# Minibinder mutations against a limonene-1,2-epoxide hydrolase domain

The target is a limonene-1,2-epoxide hydrolase domain-containing protein from Pseudomonadota.

Target sequence: MTKQEEIVLNFIGAYGKSWPADLAAALEPLAEDAYYQIVVPTIPPVVGRDRILAEHELMKQKVLDQRHDMKSWGSHGNTVFTERVDWSLRNGKWSPVPLVAVFDLNDDGQIVAWREYLDLVHISKSHGLTVDQMIESLDLDLNSASA

Starting binder: SKTAKRALRKLKDMLENHKTLTDDFKKTLKELIAKLEKIAKKEEITEEDAFTIHLAVVFLFYFSN

Structure prediction before any mutation:
């Protein structure tokens, strides 16, 4: 296991243990100007540790607990890839979200980018929505590259 | 912006038709609505306004049912 892989795996573990009580401490490995994107490419990214914390504090109001089942990981230099199934407790029910997350580190070992790839069809169904309802809720124009 | 106006309409609908809303959830929803109402009146938005719109979109992503 590389140093970079260890940093990211420890971050994911600490993040899961901190839910929901102490996310600010769990996010300390992020650089101050870190980049976070919860759904690539559909939801725009957030830049800044404080803004990432604000987004996560919002999620706590619906997601009361989390569990992260690590499946596999690998790295190339300062880029770390993780494949997980993340379980979220919402509306009294544990729901799985399979995902791949990609992390970039700087030379000081801080996380400077954190972006997640997952399936909106699966998420729509877990929220009790059709795909069309999810697209409408997010105000998505999947054909609008020029907008 | 169009995104702010659409998000505002959807958040208001959620508040009016809520089924299982906690007090904390209602407070957050009302705060986002109030901020978006101000943003929807603006011709130009700030970077902070753009972040507020982003939070509203994420809120709708997590809480639309």

Every structure and outcome here is computed, and no affinity has been measured.

## Trial 1

How do binder mutations F25Y, E47R and F63Y compare with the starting design, our first template?

The calculation disfavors them and finds no reliable pose. Binder E47 forms a salt bridge with target R51, so arginine could turn attraction into repulsion. Its effect cannot be separated from those of the two tyrosines.

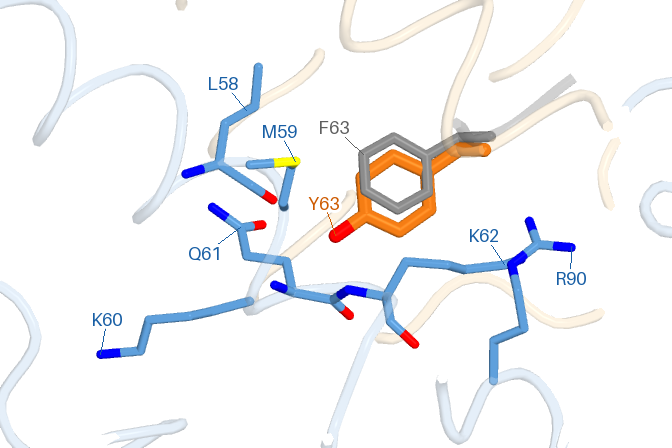
F63Y overlaid on the template's pose near target L58, Q61 and K62, with the old side chain gray, the new orange and target residues blue. The close-ups each come from a single predicted structure, whose polar contacts are dashed; only those that persist from model to model count as bonds in the text.

## Trial 2

What happens with F63Q and S64I?

The calculation is indifferent, so the template stays. Glutamine gives up the ring's packing against target L58 and Q61 and only grazes K62. In the binder's tail, isoleucine trades serine's hydrogen bond to target S137 for packing on H127 and L138. Loss and gain may cancel.

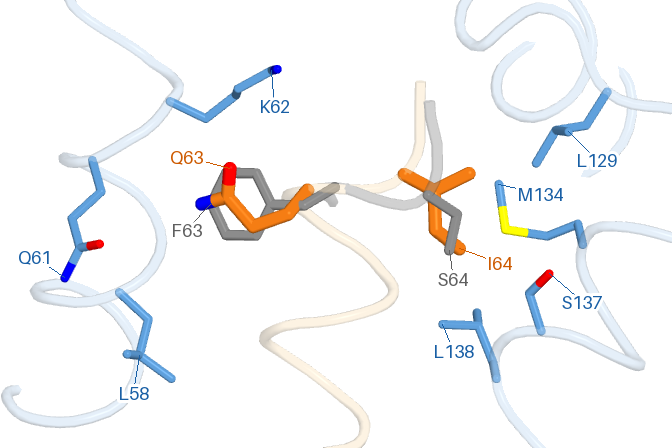
S64I and F63Q near target L58, K62, S137 and L138.

## Trial 3

How does F63Y fare with R6V?

The pair is neither favored nor disfavored. Valine in helix 1 loses the salt bridge to target D139, while tyrosine hydrogen-bonds to the backbone of target L58 and M59. Since tyrosine is tolerated here, suspicion in trial 1 shifts toward E47R or F25Y.

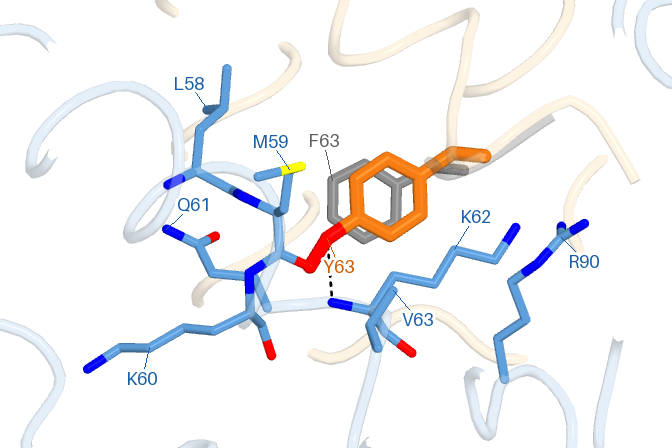
F63Y near target L58, M59 and K62, with the old binder overlaid on the new pose.

## Trial 4

What do F51L, F61M and F63W do?

They are disfavored, with no dependable pose. All three replace interface rings on helix 3. Binder F61 lies among target V39, I43, L120, I123, M134 and L138, a hydrophobic pocket that flexible methionine may fill less well, though no mutation is isolated.

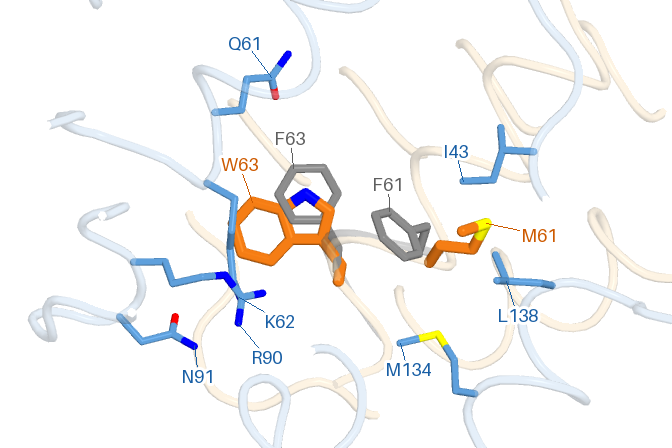
F61M and F63W overlaid on the template's pose near target I43, K62, M134 and L138.

## Trial 5

What follows from E48D and Y62F?

The calculation favors this pair, which becomes the template. The shorter acid keeps the salt bridge to target R51. Phenylalanine, like tyrosine, packs on target I38 and M59 and hydrogen-bonds through its backbone to R90. With these contacts unchanged and a few lost elsewhere, the gain has no evident explanation.

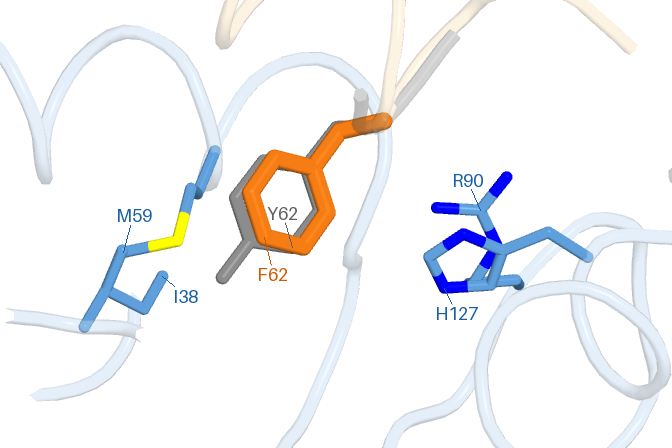
Y62F near target I38, M59 and R90.

## Trial 6

What if F62Y restores the hydroxyl, alongside V57I?

The calculation rates this about level, and the template stands. Tyrosine adds packing on target K62 and V63, while isoleucine only brushes L138, against which valine packs. Either ring seems acceptable at binder position 62.

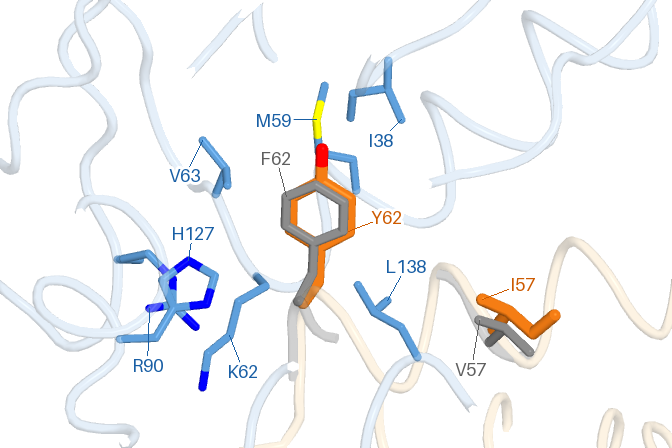
F62Y and V57I near target I38, M59, V63 and L138.

## Trial 7

How do F25Q and S64M fare?

They are strongly favored and enter the template. In helix 2, phenylalanine hardly reaches target Q61, whereas glutamine hydrogen-bonds to its backbone. Methionine replaces a serine that has no lasting contact in this template, and packs on target L129 and S137. A polar group finding a partner and a flexible nonpolar chain covering a leucine could both contribute.

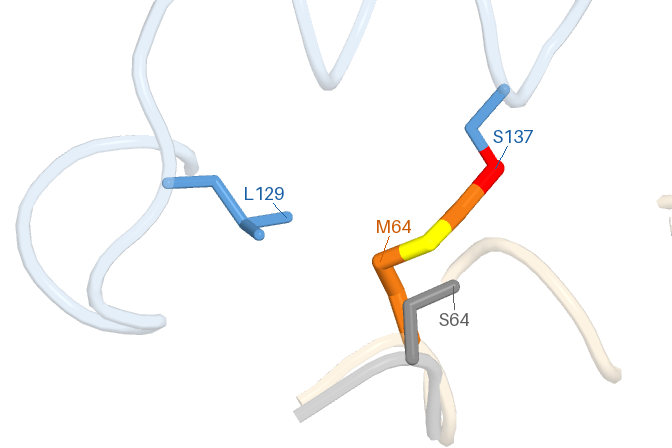
S64M beside target L129 and S137.

## Trial 8

What is the effect of F51D with F62Y?

The calculation disfavors it, so neither mutation is kept. Aspartate forms a salt bridge with target R51, but the ring's packing on V46 and A54 disappears, as does binder D48's own bridge to R51. Tyrosine also loses target K62 and V63. Given its tolerance in trial 6, removing the ring from binder position 51 is the likelier cost.

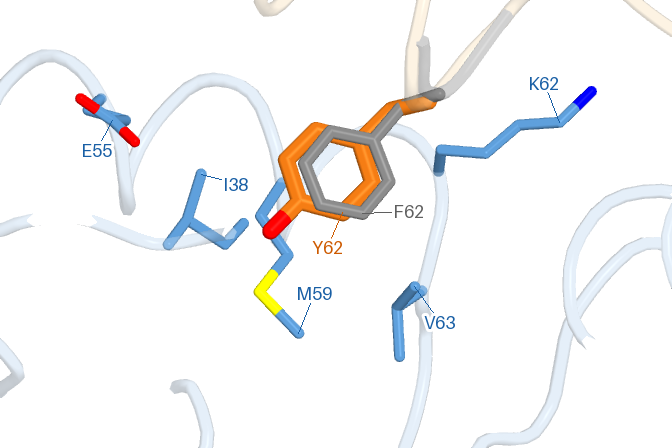
F62Y near target I38, M59, K62 and V63.

## Trial 9

What comes of K12E, H18Q and D24K?

This set is favored and carried into the template. Lysine in helix 2 packs against target Q61, which the shorter aspartate scarcely reaches. Binder positions 12 and 18 have no persistent target contact before or after. Lysine's reach may help, but effects on the binder's own fold or charge are also possible.

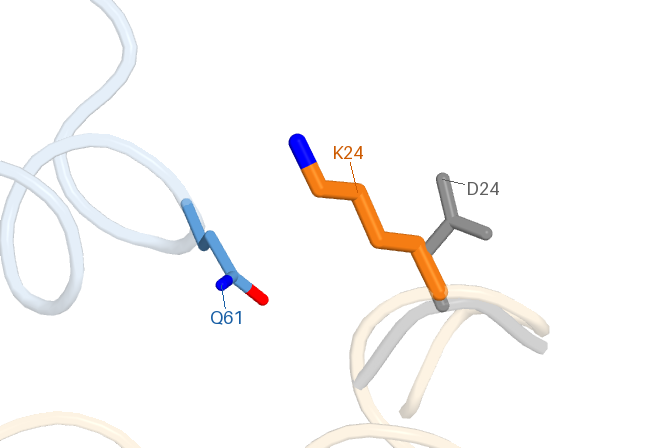
D24K beside target Q61.

## Trial 10

How does A50E combine with F62Y?

The calculation shows no preference, leaving the template unchanged. Neither residue at binder position 50 holds a target contact, and both rings at 62 meet target I38, M59 and V63. Again the hydroxyl seems to matter little.

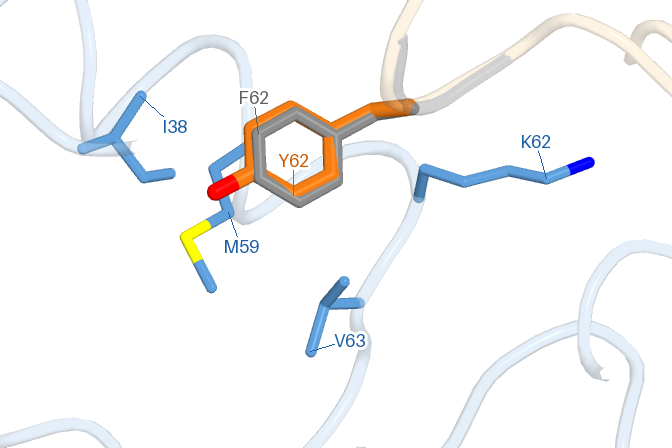
F62Y near target I38, M59 and V63.

## Trial 11

And if F62Y accompanies H54I?

The pair is strongly disfavored, and no credible pose emerges. Binder H54, in helix 3, hydrogen-bonds to target E55 and the backbone of P44 while packing on V46. Isoleucine's side chain can form neither bond. Because F62Y is tolerated in trial 10, losing histidine is the probable cause.

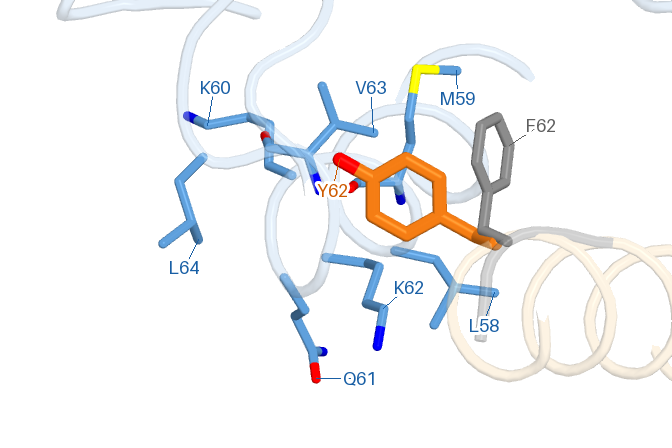
F62Y overlaid on the template's pose near target M59, K62 and V63.

## Trial 12

What results from T3M and M64Y?

The calculation strongly disfavors them. Binder residue 3 shifts from target L140 to S144. Tyrosine keeps the packing on target L129 and S137 and adds Q133, but loses the backbone hydrogen bond to R90. Neighboring binder N65 also loses bonds to target R90, N91 and H127. The bulky ring may displace the tail, although T3M could share responsibility.

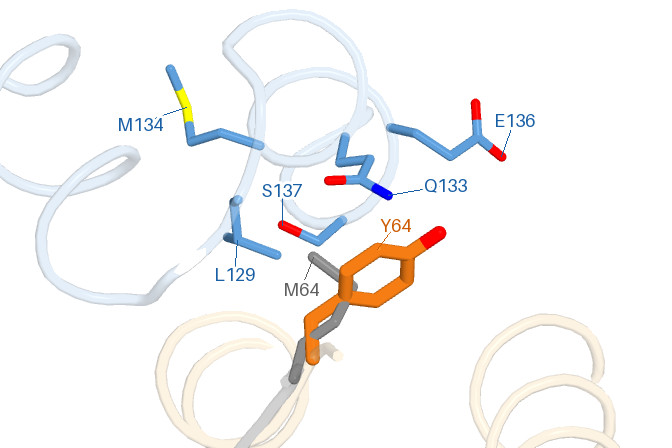
M64Y near target L129, Q133 and S137.

## Trial 13

How do E47R and F61M behave together?

They are heavily disfavored, leaving the pose uncertain. Binder E47 now only skims target R51, but arginine would still bring like charges close. Methionine removes the ring from the pocket around target I43, M134 and L138. Each mutation appears in an earlier disfavored set, and neither is tested alone.

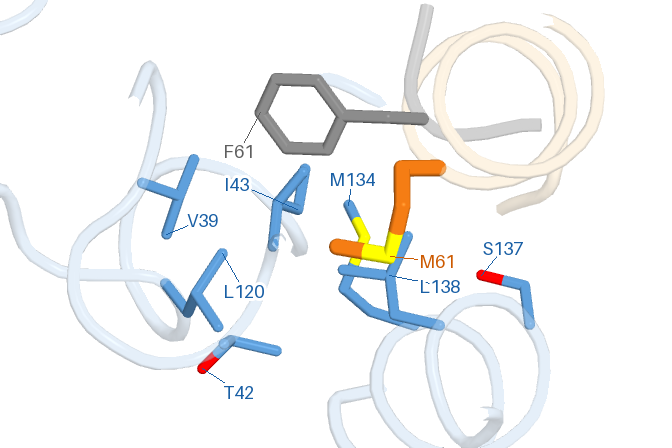
F61M overlaid on the template's pose near target V39, I43, M134 and L138.

## Trial 14

What about F51V with F63Y?

This variant is strongly disfavored by the calculation. Valine still touches target R51 but no longer reaches V46 or A54. Tyrosine keeps target Q61 and K62 and hydrogen-bonds to the L58 backbone. Trials 3 and 8 together suggest that shrinking binder F51 is the main problem.

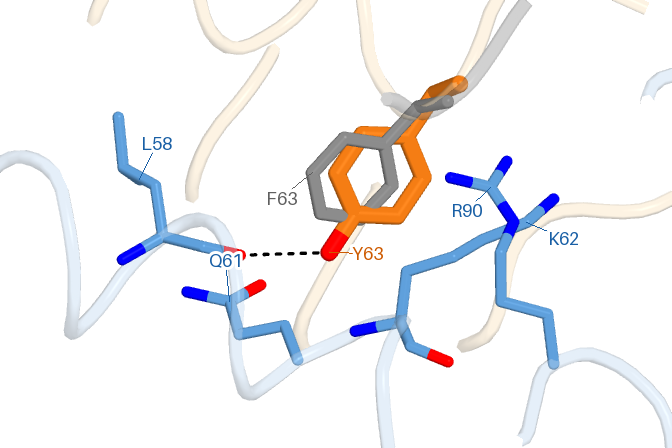
F63Y near target L58, Q61 and K62.

## Trial 15

Where do E47W, F51V and M64R lead?

The calculation disfavors them sharply and cannot settle on a pose. Tryptophan removes an acid near target R51, valine again replaces the broad ring, and arginine puts charge where methionine covers target L129. Any of these could hurt.

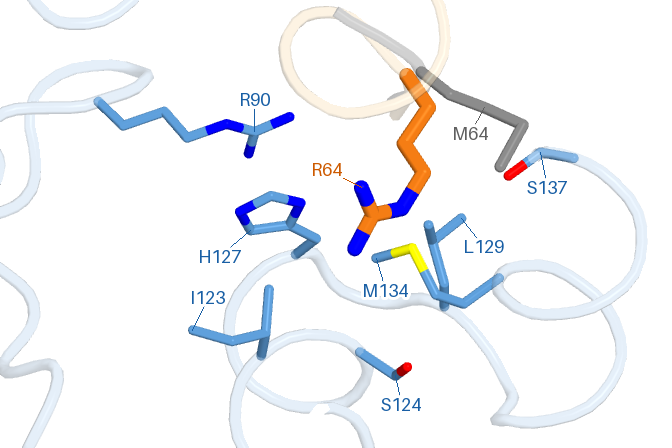
M64R overlaid on the template's pose near target R90, L129 and S137.

## Trial 16

How are F59E, L60I and F63Q received?

They are strongly disfavored. Glutamate still touches target L58, but sets a charge against a nonpolar side chain. Glutamine retains only target K62, and binder position 60 remains marginal. F63Q is tolerated beside S64I in trial 2, so the cost may come from F59E or from taking both rings off target L58.

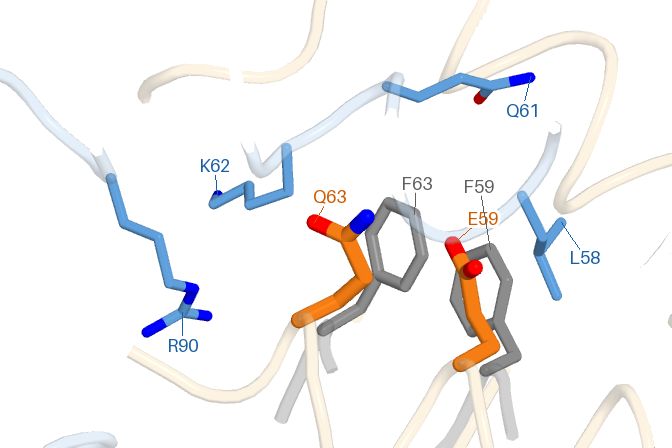
F63Q and F59E near target L58, Q61 and K62.

## Trial 17

What do E47D and F59Y change?

The calculation finds little difference, and the template stays. Aspartate, like glutamate, just brushes target R51, and tyrosine keeps the packing on L58. Preserving the charge and the ring plausibly explains the tolerance, despite binder F61 losing its backbone hydrogen bond to target H127.

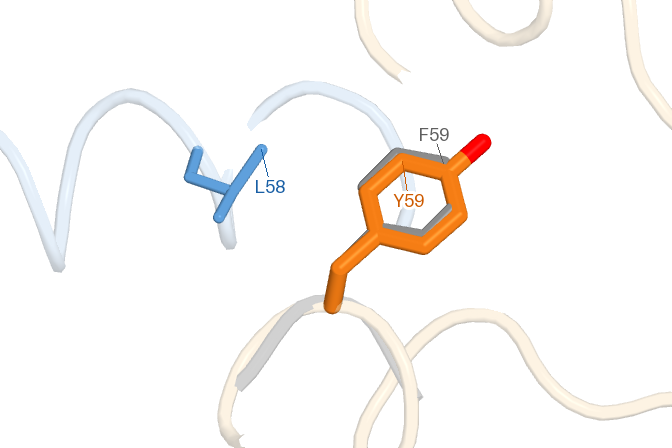
F59Y beside target L58.

## What the predictions favor

The best design comes from trial 9 and carries K12E, H18Q, D24K, F25Q, E48D, Y62F and S64M. It is strongly favored over the start, with a confidently predicted interface.

Final binder: SKTAKRALRKLEDMLENQKTLTDKQKKTLKELIAKLEKIAKKEEITEDDAFTIHLAVVFLFFFMN

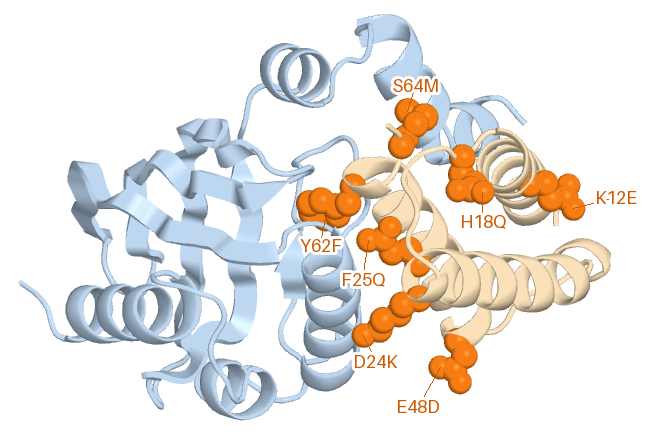
The final complex, with target pale blue, binder pale orange and side chains that differ from the start as orange spheres.

Helix 3 and the tail carry most of the modelled interface. The predictions favor keeping binder F51 across target V46, R51 and A54, binder H54 bonded to target P44 and E55, and binder F61 in the hydrophobic pocket. Phenylalanine or tyrosine suits binder positions 59 and 62, while 63 tolerates more variety.

Around this core, the favored design places acids at 47 and 48 near target R51, lysine at 24 and glutamine at 25 against target Q61, and methionine at 64 on target L129.

The predictions argue against smaller side chains at 51, a nonpolar replacement at 54, methionine at 61, arginine or tryptophan at 47, glutamate at 59, and tyrosine or arginine at 64. Every trial combines mutations, so these preferences remain inferences, best supported at 51, 54 and 62.